Antibody Fv designs against a Ferrovibrio ubiquinol-cytochrome C chaperone family protein

The binder covered a helical face of the target, a ubiquinol-cytochrome C chaperone family protein from Ferrovibrio. This surface combined a patch of aromatic and other nonpolar side chains with exposed acids, glutamines and a cluster of lysines. All structures and outcomes here were a model's in silico predictions, not measurements.

Target sequence: MPDSLDGRFDMIVLHTFLVMRRLRNIVGQGGDQLSQDLFDLLFADMDNNLREIGVGDLGVGKRVKKMAQAFYGRVEAYEAGLLATDDAILTDALTRNLYGTTQPALPNQLAMAAYMRFAGTQLAGQTDTKILAGNVVFPAAPA

Starting Fv: VH: QVQLVQSGGGLVKPGGSLRLSCAASGFTSIMIYDSWIRQAPGKGLEWVSDIFRGYDYKEYADFVKGRLTISRDNVKNSMYLHMNSLRVEDTAVYYCARRLGNTAVWGQGTLVTVSA VL: EIVMTQSPGTLSLSPGETATLSCRASQMVDSNYLAWYQQRRGQAPRLLIYGASTRATDTPDRFRGSGSGTDFILTISRLEPEDFAVYYCQYYDVDPNTFGQGTKLEIK

The two are predicted to dock like this:
């Protein structure tokens, strides 16, 4: 697991994806609205992070647009990985979107893939009411 | 399935004004931003403007700056292009489009004709 | 500013043939933001390919996107009558919305 500012942000995106994936299963419009709210909050947080590292006001809007589009590249890669029956697609998505260029050992990739699948199962077992209230419980992430 | 339905086009004289409307319906993936794209008769596609949902940010092409204004009404799930000081070269079919995750949905197009 | 240049301007082929359409960027671009659109006569554009090579929902598998850097290709195998249309590439990164000028695919 990378332990850097970019690595911490990538973990936030990964967990946001898992919550949004869970929300798609909630009947009615409550899940869709909460997913939109969560997306909007994530980009407000990104805006604050960009300002803290000194990105000028003139560039913030363009950077947020780029990050919003990149977010969905990550979401699609993780979803394709979770739908596959083996872990090859998911570990490739993790290498590109969580580990960056570090070339992690296969056991680390597999451990995170197993975490994502387990977390998905754990989220599926929590009630719609709990999820919609924001009382989401994640299992412990691998060390 | 998301659909975008457009209205508000027509014939106007140079210097005139129009408001184009684009109403969205259907449940969908997370909406990122809405756009206006135009196409002059016999010509290619030309970006006009973007408006973002989660971040209050609008962008405009240089050729329309100050004359065209994009807006959105989240309650009506609609967006608008307010067109002022129209010129003959603004004659085109105007499309609205919505970026939904990694995909995009387009409206059917609205003809705006600016003619003396 | 990034300029997208498509070639050829017009491509005349018969149903069943394979079309190869080119899109070149004036400088290196991130292929994650390269899209291809189809526009049939009298219709709005329709997204075919995003991320240079990923087919959009309902895009038939005979449409294949490839390329990176400055050179991108749309390949359409086993052309059907409905494939004869105009095709646009688009680069949709932070610099907004650069469309190529289009390639018209017409029946020979």
């Amino acid at each position: 697991m990378p332990d850097s500012l970019d690595g911490r942000f990538d973990m936030i995106v990964l967990h946001t994806f898992l919550v949004m994936r869970r929300l798609r299963n909630i009947v009615g419009q409550g899940g869709d609205q909460l997913s939109q709210d969560l997306f909007d909050l994530l980009f407000a947080d990104m805006d604050n992070n960009l300002r803290e590292i000194g990105v000028g006001d003139l560039g913030v809007g363009k950077r947020v647009k780029k990050m919003a589009q990149a977010f969905y590249g990550r979401v699609e890669a993780y979803e394709a990985g979770l739908l596959a029956t083996d872990d090859a697609i998911l570990t490739d998505a993790l290498t590109r979107n969580l580990y960056g260029t570090t070339q992690p050992a296969l056991p680390n990739q597999l451990a995170m893939a197993a975490y994502m699948r387990f977390a998905g199962t754990q989220l599926a077992g929590q009630t719609d009411t709990k999820i919609l209230a924001g009382n989401v419980v994640f299992p412990a992430a691998p060390a | 399935q998301v659909q975008l339905v457009q209205s508000g086009g027509g014939l106007v004289k140079p210097g005139g004004s129009l408001r184009l409307s684009c109403a969205a319906s259907g449940f969908t993936s997370i909406m990122i931003y809405d756009s206006w794209i135009r196409q002059a008769p016999g010509k290619g596609l030309e970006w006009v403007s973007d408006i973002f949902r989660g971040y209050d940010y609008k962008e405009y092409a240089d050729f329309v700056k100050g004359r065209l204004t994009i807006s959105r009404d989240n309650v009506k799930n609609s967006m608008y292009l307010h067109m002022n000081s129209l010129r003959v070269e603004d004659t085109a079919v105007y499309y609205c489009a919505r970026r939904l995750g990694n995909t995009a949905v387009w409206g059917q197009g609205t003809l705006v004709t600016v003619s003396a | 500013e990034i300029v997208m240049t498509q070639s050829p301007g017009t491509l005349s082929l018969s149903p069943g043939e394979t079309a190869t359409l080119s899109c070149r960027a004036s400088q290196m671009v991130d292929s994650n933001y390269l899209a291809w659109y189809q526009q049939r006569r009298g219709q709005a554009p329709r997204l075919l390919i995003y991320g240079a090579s990923t087919r959009a929902t309902d895009t038939p598998d005979r449409f294949r996107g490839s390329g990176s850097g400055t050179d991108f290709i749309l390949t359409i195998s086993r052309l059907e009558p409905e494939d004869f249309a105009v095709y646009y590439c688009q680069y949709y990164d932070v610099d907004p919305n650069t469309f190529g000028q289009g390639t018209k695919l017409e029946i020979k």

Residues were numbered sequentially along each chain, without an antibody numbering scheme. Each design was built on the parent sequence, meaning the best one up to that point, and compared with it.

1. Changing light-chain Val94 to Tyr, in CDR-L3, made no appreciable difference to predicted binding. The valine had rested against target Lys62 and Lys66, whereas the tyrosine only grazed Lys66. Lysine offers a hydrocarbon stem for nonpolar packing, but reducing this contact cost little, which suggested that it was peripheral. The parent sequence was retained.

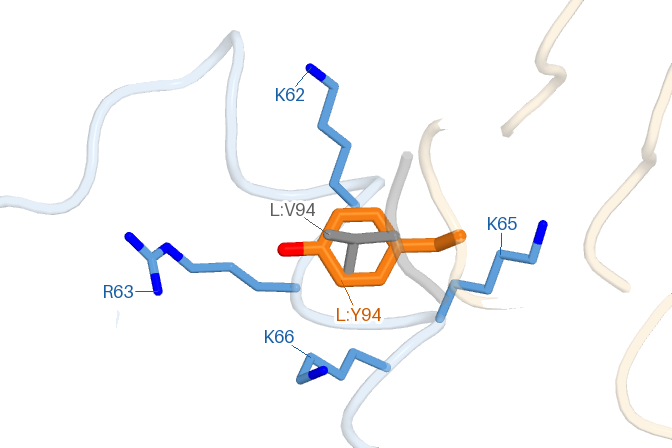
Light-chain Val94 to Tyr near target Lys62, Lys65 and Lys66, with the old side chain in gray, the new one in orange and target residues in blue. These views use one predicted model apiece and draw its polar contacts as dashes; a bond that most other predictions lack is treated as absent in the text.

2. Heavy-chain Ile30 to Val in CDR-H1, with Phe52 to Lys and Tyr55 to Ala in CDR-H2, was computed to be strongly unfavorable and was dropped. Ile30 had nestled among target Met20, Ser35, Gln36, Phe39 and Tyr72, and Phe52 had lain against target Lys65. Tyr55 had hydrogen-bonded to target Asp47 and touched Gly61 and Val64. The model could not place the variant reliably. Lost nonpolar surface and a new positive charge beside target Lys65 were plausible causes, but the replacements could not be judged separately.

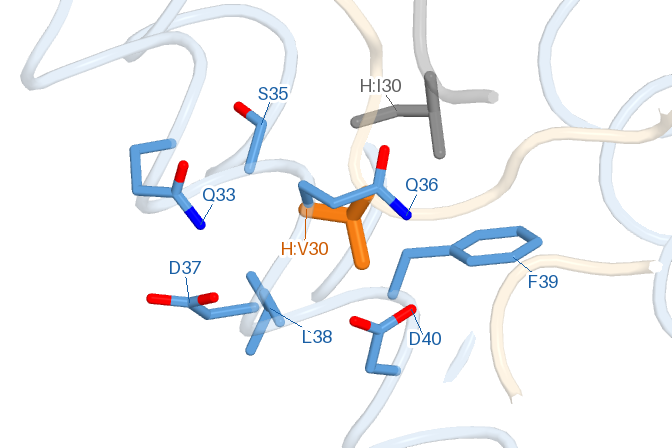
Heavy-chain Ile30 to Val, overlaid on the parent pose near target Ser35, Gln36 and Phe39.

3. With heavy-chain Gly54 to Arg, in CDR-H2, the design was less likely to bind, by the model. The glycine had only brushed target Asp40, and the variant had no dependable bound position. Although arginine could in principle pair with that acid, the loop probably lay too close to the helix to fit so long a side chain. Gly54 stayed.

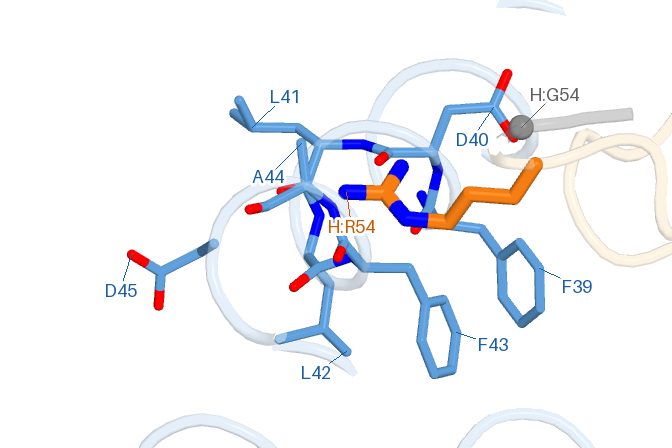
Heavy-chain Gly54 to Arg, overlaid on the parent pose near target Asp40, Phe43 and Ala44.

4. Heavy-chain Phe52 to Leu came out level with the parent sequence in the prediction. Leucine lay against target Lys65 as the ring had, so an aliphatic side chain seemed sufficient there. Elsewhere, heavy-chain Phe27 reached target Asp32 and heavy-chain Ile32 reached target Gln69, while heavy-chain Tyr33 lost its hydrogen bond to that glutamine. The replacement was not adopted.

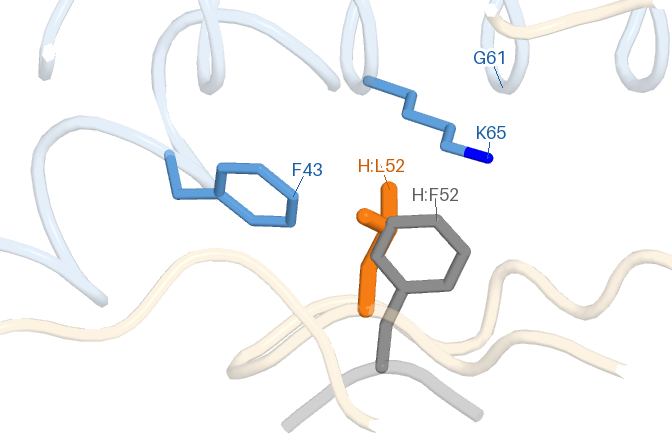
Heavy-chain Phe52 to Leu beside target Phe43, Gly61 and Lys65.

5. Combining heavy-chain Tyr57 to Arg (CDR-H2), light-chain Thr54 to Ser (CDR-L2) and light-chain Asp93 to Glu (CDR-L3) gave a predicted loss, and the set was discarded. Tyr57 had covered target Gly61, Asp93 had formed a salt bridge with target Lys66, and Thr54 had made no consistent contact. The variant's placement was uncertain. Trading a flat ring for a positive charge near the target's lysines was a reasonable suspect, though it was not tested alone.

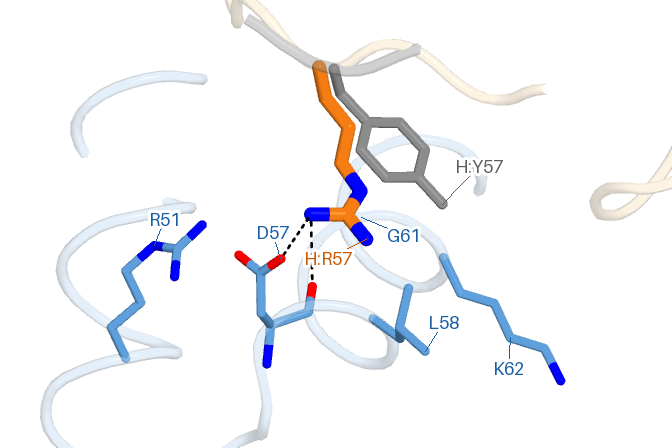
Heavy-chain Tyr57 to Arg near target Asp57, Gly61 and Lys62.

6. Heavy-chain Ile32 to Val (CDR-H1) and Arg99 to His (CDR-H3) together left predicted affinity about unchanged. Ile32 had touched target Phe39 and Tyr72, while the shorter valine met target Ala68 instead. Neither residue at position 99 engaged the target steadily. Heavy-chain Phe52 gained contact with target Gly61 and Val64, and heavy-chain Tyr57 with target Val60. This may have offset the loss of the hydrogen bond from heavy-chain Tyr33 to target Gln69 and the salt bridge from heavy-chain Glu59 to target Lys65. The parent sequence stood.

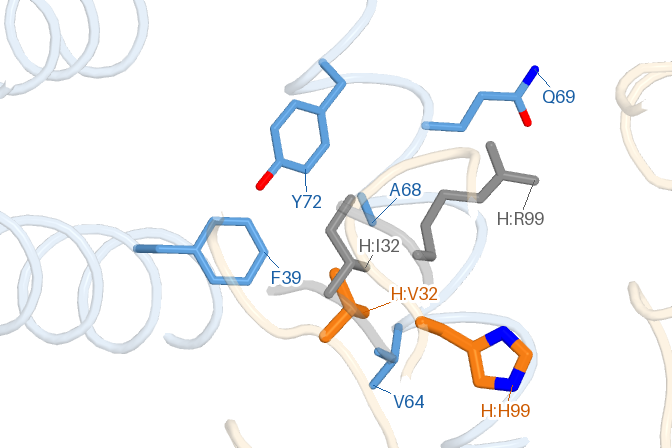
Heavy-chain Ile32 to Val and Arg99 to His, shown with target Phe39, Ala68 and Tyr72.

7. Heavy-chain Ile30 to Phe and Gly54 to Ala, together with light-chain Asp93 to Glu, were expected to enhance affinity and formed the new parent sequence. Phe30 kept the isoleucine's contacts with target Met20 and Tyr72, packed less on Ser35, Gln36 and Phe39, and added backbone hydrogen bonds to Gln36 and Tyr72. Ala54 settled against target Asp40, suggesting room for a methyl group where arginine had fared poorly. Glu93 preserved the salt bridge to target Lys66 and also packed along it. Each offered a plausible improvement in fit, but none could be credited individually. The presence of Glu93 here made it a less likely cause of the loss in design 5.

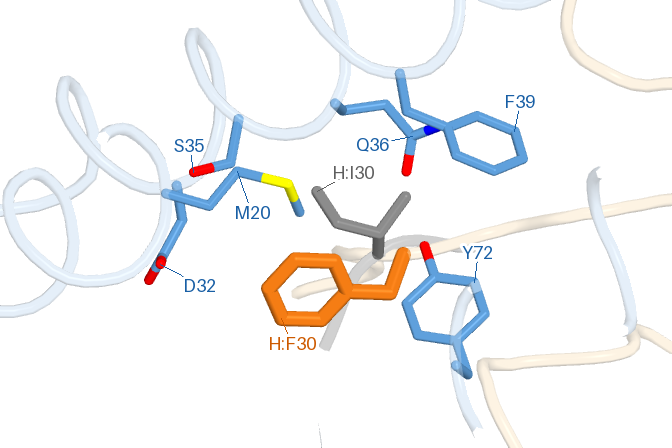
Heavy-chain Ile30 to Phe among target Met20, Gln36, Phe39 and Tyr72.

8. Heavy-chain Ile32 to Asn came out far behind in the prediction and was set aside. The isoleucine had sat against target Phe39, Gln69 and Tyr72, and with asparagine the model found no convincing complex. Since valine had been tolerated in design 6, polarity seemed a likelier problem than size. An amide buried between aromatic rings gives up its hydrogen bonds to water with little in return.

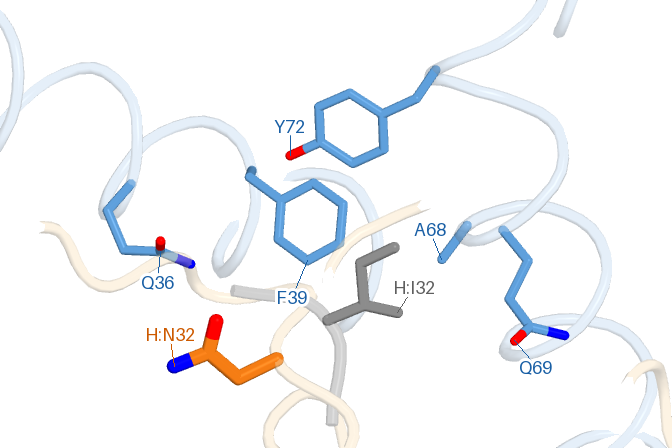
Heavy-chain Ile32 to Asn, overlaid on the parent pose near target Phe39, Gln69 and Tyr72.

9. Heavy-chain Glu59 to Lys (CDR-H2), heavy-chain Asn102 to His (CDR-H3) and light-chain Asp95 to Gln (CDR-L3) produced a large predicted loss. Glu59 and Asp95 had formed salt bridges with target Lys65 and Lys62, respectively, and Asn102 had hydrogen-bonded to target Glu76. No trustworthy pose emerged. Reversing one charge and removing another probably spoiled the match with the lysine cluster, though the histidine could also have contributed. None was carried forward.

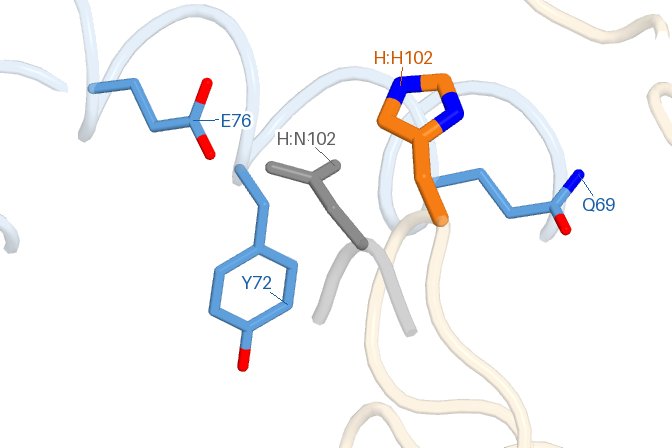
Heavy-chain Asn102 to His, overlaid on the parent pose near target Gln69, Tyr72 and Glu76.

10. Heavy-chain Ile32 to Leu was computed to be roughly neutral. Leucine retained the contacts with target Phe39, Gln69 and Tyr72 and added Ala68. The backbone of heavy-chain Met31 gained a hydrogen bond to target Tyr72, while heavy-chain Tyr33 no longer packed against target Gln69. Position 32 thus appeared to need aliphatic character more than an exact shape. The parent sequence kept its isoleucine.

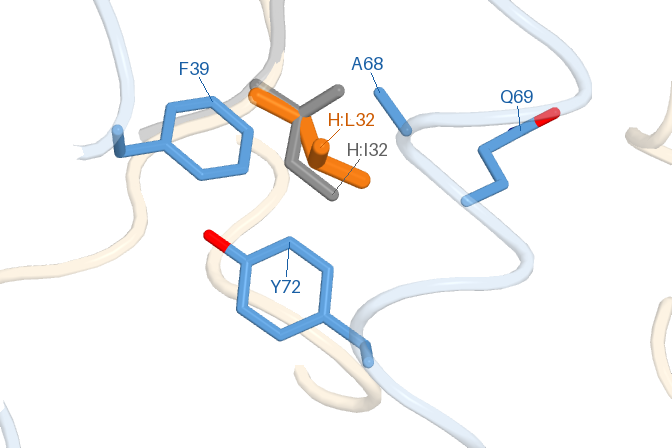
Heavy-chain Ile32 to Leu among target Phe39, Ala68, Gln69 and Tyr72.

11. Heavy-chain Asp50 to Trp, in CDR-H2, was expected to reduce affinity sharply. The aspartate had formed a salt bridge with target Lys65, and the variant could not be docked with any certainty. Tryptophan removed the lysine's charge partner and introduced a bulky ring, and either effect could have disrupted the site. Asp50 was kept.

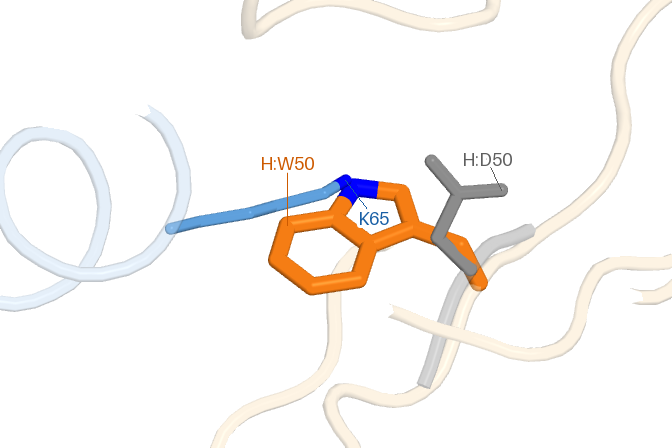
Heavy-chain Asp50 to Trp, overlaid on the parent pose beside target Lys65.

12. A design with heavy-chain Phe52 to Trp, heavy-chain Arg53 to Leu and light-chain Asp95 to Gln was much less likely to bind, by the model, and went no further. Phe52 had fitted among target Phe43, Val64, Lys65 and Ala68. Its CDR-H2 neighbor Arg53 had lain on target Gln36 and paired with Asp40, while Asp95 had paired with target Lys62. The bound arrangement was unresolved. Crowding at position 52 or the lost salt bridges could have been responsible. Gln95 also appeared in design 9, but its own effect was never isolated.

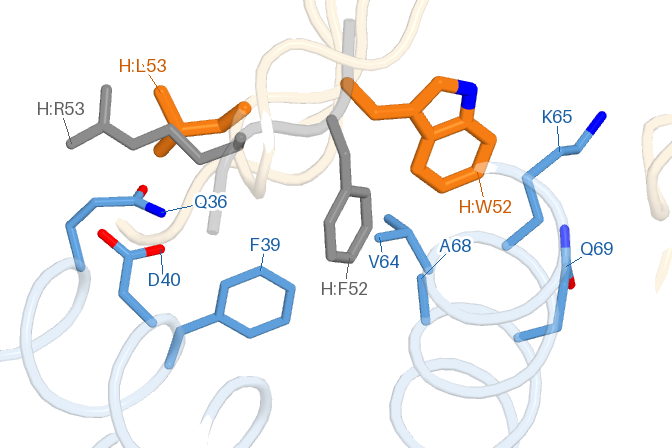
Heavy-chain Phe52 to Trp and Arg53 to Leu, shown with target Gln36, Asp40, Val64 and Lys65.

13. Heavy-chain Ser29 to Phe (CDR-H1) with Leu100 to Tyr (CDR-H3) gave a predicted gain, and both entered the parent sequence. Ser29 had only skimmed target Asp32 and Gln36, whereas Phe29 lay against target Arg24, Tyr72 and Val75. Tyr100 also reached target Tyr72, where leucine had made no lasting contact. Heavy-chain Phe30 traded its backbone hydrogen bond to target Gln36 for packing against Gln36 and Phe39. Broader aromatic coverage around target Tyr72 probably helped, though the share of each replacement was unknown.

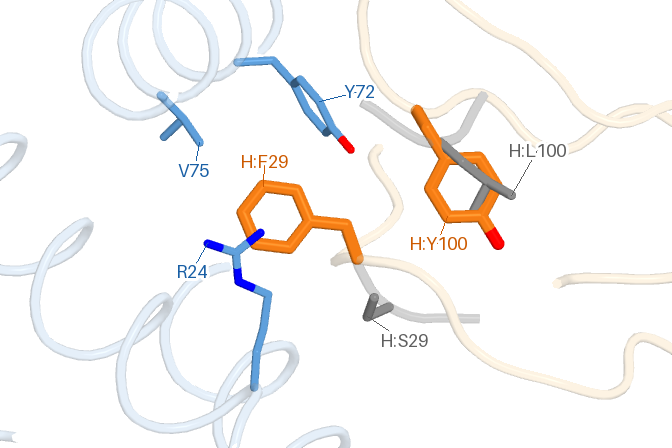
Heavy-chain Ser29 to Phe and Leu100 to Tyr near target Arg24, Tyr72 and Val75, with the old binder overlaid on the new pose.

14. For heavy-chain Gly101 to Asp, in CDR-H3, the computed effect was strongly unfavorable. The glycine had lightly touched target Gln69 and Tyr72, and the aspartate made a backbone hydrogen bond to Tyr72. Heavy-chain Phe30, Tyr33 and Tyr100 lost packing on target Gln36, Lys65 and Tyr72, respectively, while light-chain Tyr33 and Val94 gained contacts. These exchanges did not explain so large a drop. The loop may have needed glycine's flexibility, or the charge may have been poorly accommodated. Gly101 remained.

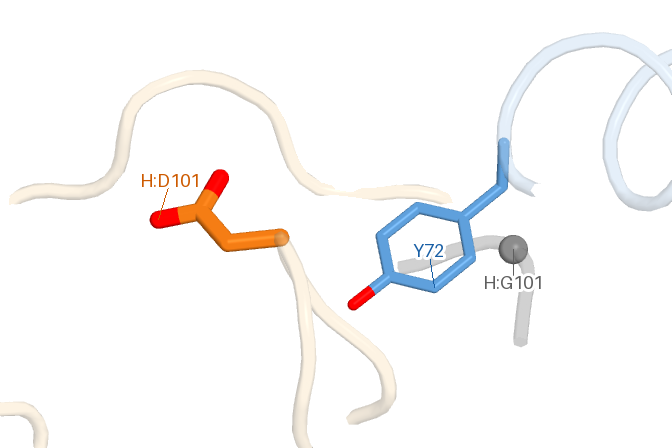
Heavy-chain Gly101 to Asp beside target Tyr72, with the old binder overlaid on the new pose.

15. Heavy-chain Tyr55 to Thr came out ahead in the prediction and was carried into the parent sequence. The tyrosine had touched target Asp47, Gly61 and Val64 and hydrogen-bonded to the backbone of Gly61 and Lys65. Threonine sat against target Ala44 and Asp47. Heavy-chain Phe52 gained packing on target Phe39 and Phe43, and heavy-chain Tyr57 on target Lys65, suggesting that the smaller residue let CDR-H2 seat more closely. That apparently outweighed the lost hydrogen bonds, including one from light-chain Tyr92 to target Gln69, and the separation of heavy-chain Tyr100 from target Tyr72. Alanine at position 55 had appeared only alongside other replacements, in design 2, so its suitability remained open.

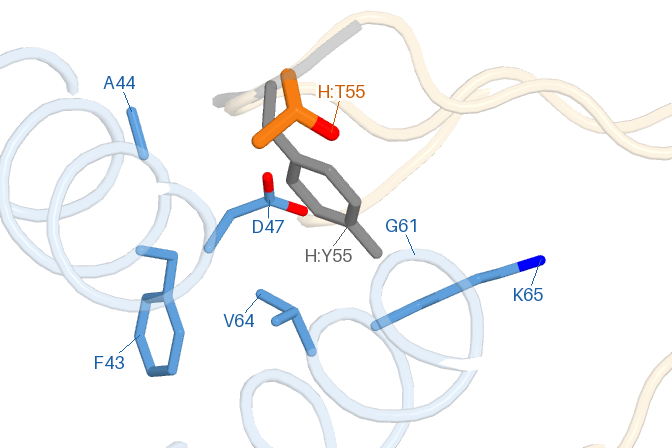
Heavy-chain Tyr55 to Thr near target Ala44, Asp47, Gly61 and Val64.

16. Heavy-chain Met31 to Thr, Ile32 to Leu and Arg53 to His yielded neither a clear gain nor a clear loss in the prediction. Thr31 kept the hydrogen bond to target Gln36, as suited a contact made through the backbone. Leu32 matched the isoleucine's packing on target Phe39, Ala68, Gln69 and Tyr72. His53 gave up the arginine's contact with target Phe39 and its salt bridge to Asp40, but hydrogen-bonded to Gln36 and Asp40. A neutral polar partner therefore seemed adequate in this combination. The parent sequence was left as it was.

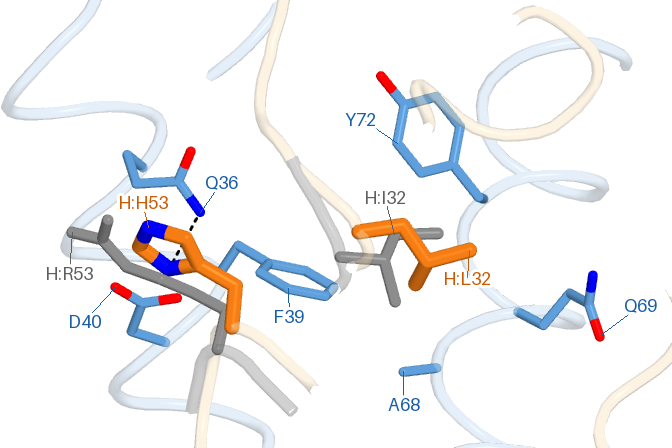
Heavy-chain Ile32 to Leu and Arg53 to His, shown with target Gln36, Phe39, Asp40 and Tyr72.

Design 15 was the best overall, with a confidently modelled interface and a large predicted gain over the start. It carried heavy-chain Ser29 to Phe, Ile30 to Phe, Gly54 to Ala, Tyr55 to Thr and Leu100 to Tyr, plus light-chain Asp93 to Glu.

Final Fv: VH: QVQLVQSGGGLVKPGGSLRLSCAASGFTFFMIYDSWIRQAPGKGLEWVSDIFRATDYKEYADFVKGRLTISRDNVKNSMYLHMNSLRVEDTAVYYCARRYGNTAVWGQGTLVTVSA VL: EIVMTQSPGTLSLSPGETATLSCRASQMVDSNYLAWYQQRRGQAPRLLIYGASTRATDTPDRFRGSGSGTDFILTISRLEPEDFAVYYCQYYEVDPNTFGQGTKLEIK

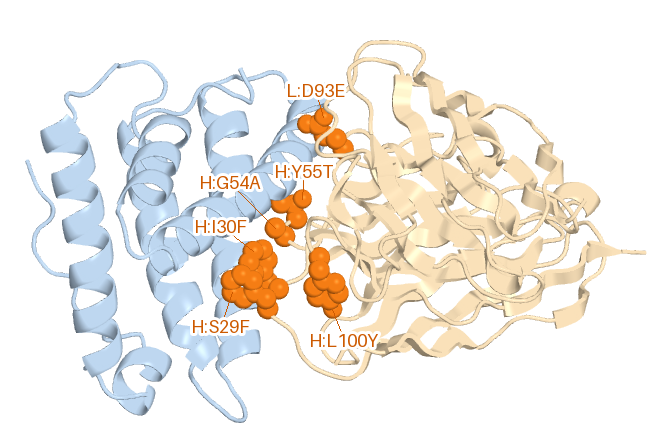
The final complex, with the target in pale blue, the binder in pale orange and side chains that differ from the start as orange spheres.

The predictions favored nonpolar coverage of the target patch formed by Met20, Phe39, Tyr72 and Val75. Heavy-chain Phe29 and Phe30 supplied it, although each arrived with other replacements, and heavy-chain position 32 suited an aliphatic side chain. Along target Asp40 to Asp47, the model preferred small residues at heavy-chain positions 54 and 55, with a polar partner for Asp40 at 53 and phenylalanine or leucine at 52. The target's Lys62, Lys65 and Lys66 were matched by acids at heavy-chain positions 50 and 59 and light-chain position 93, and heavy-chain Asn102 provided a hydrogen bond to target Glu76.

The clearest heavy-chain choices to avoid, by the model, were asparagine at 32, tryptophan at 50, arginine at 54 and aspartate at 101. Designs that added positive charge near the target's lysines or neutralized light-chain Asp95 were also disfavored, although those changes were only seen in combinations.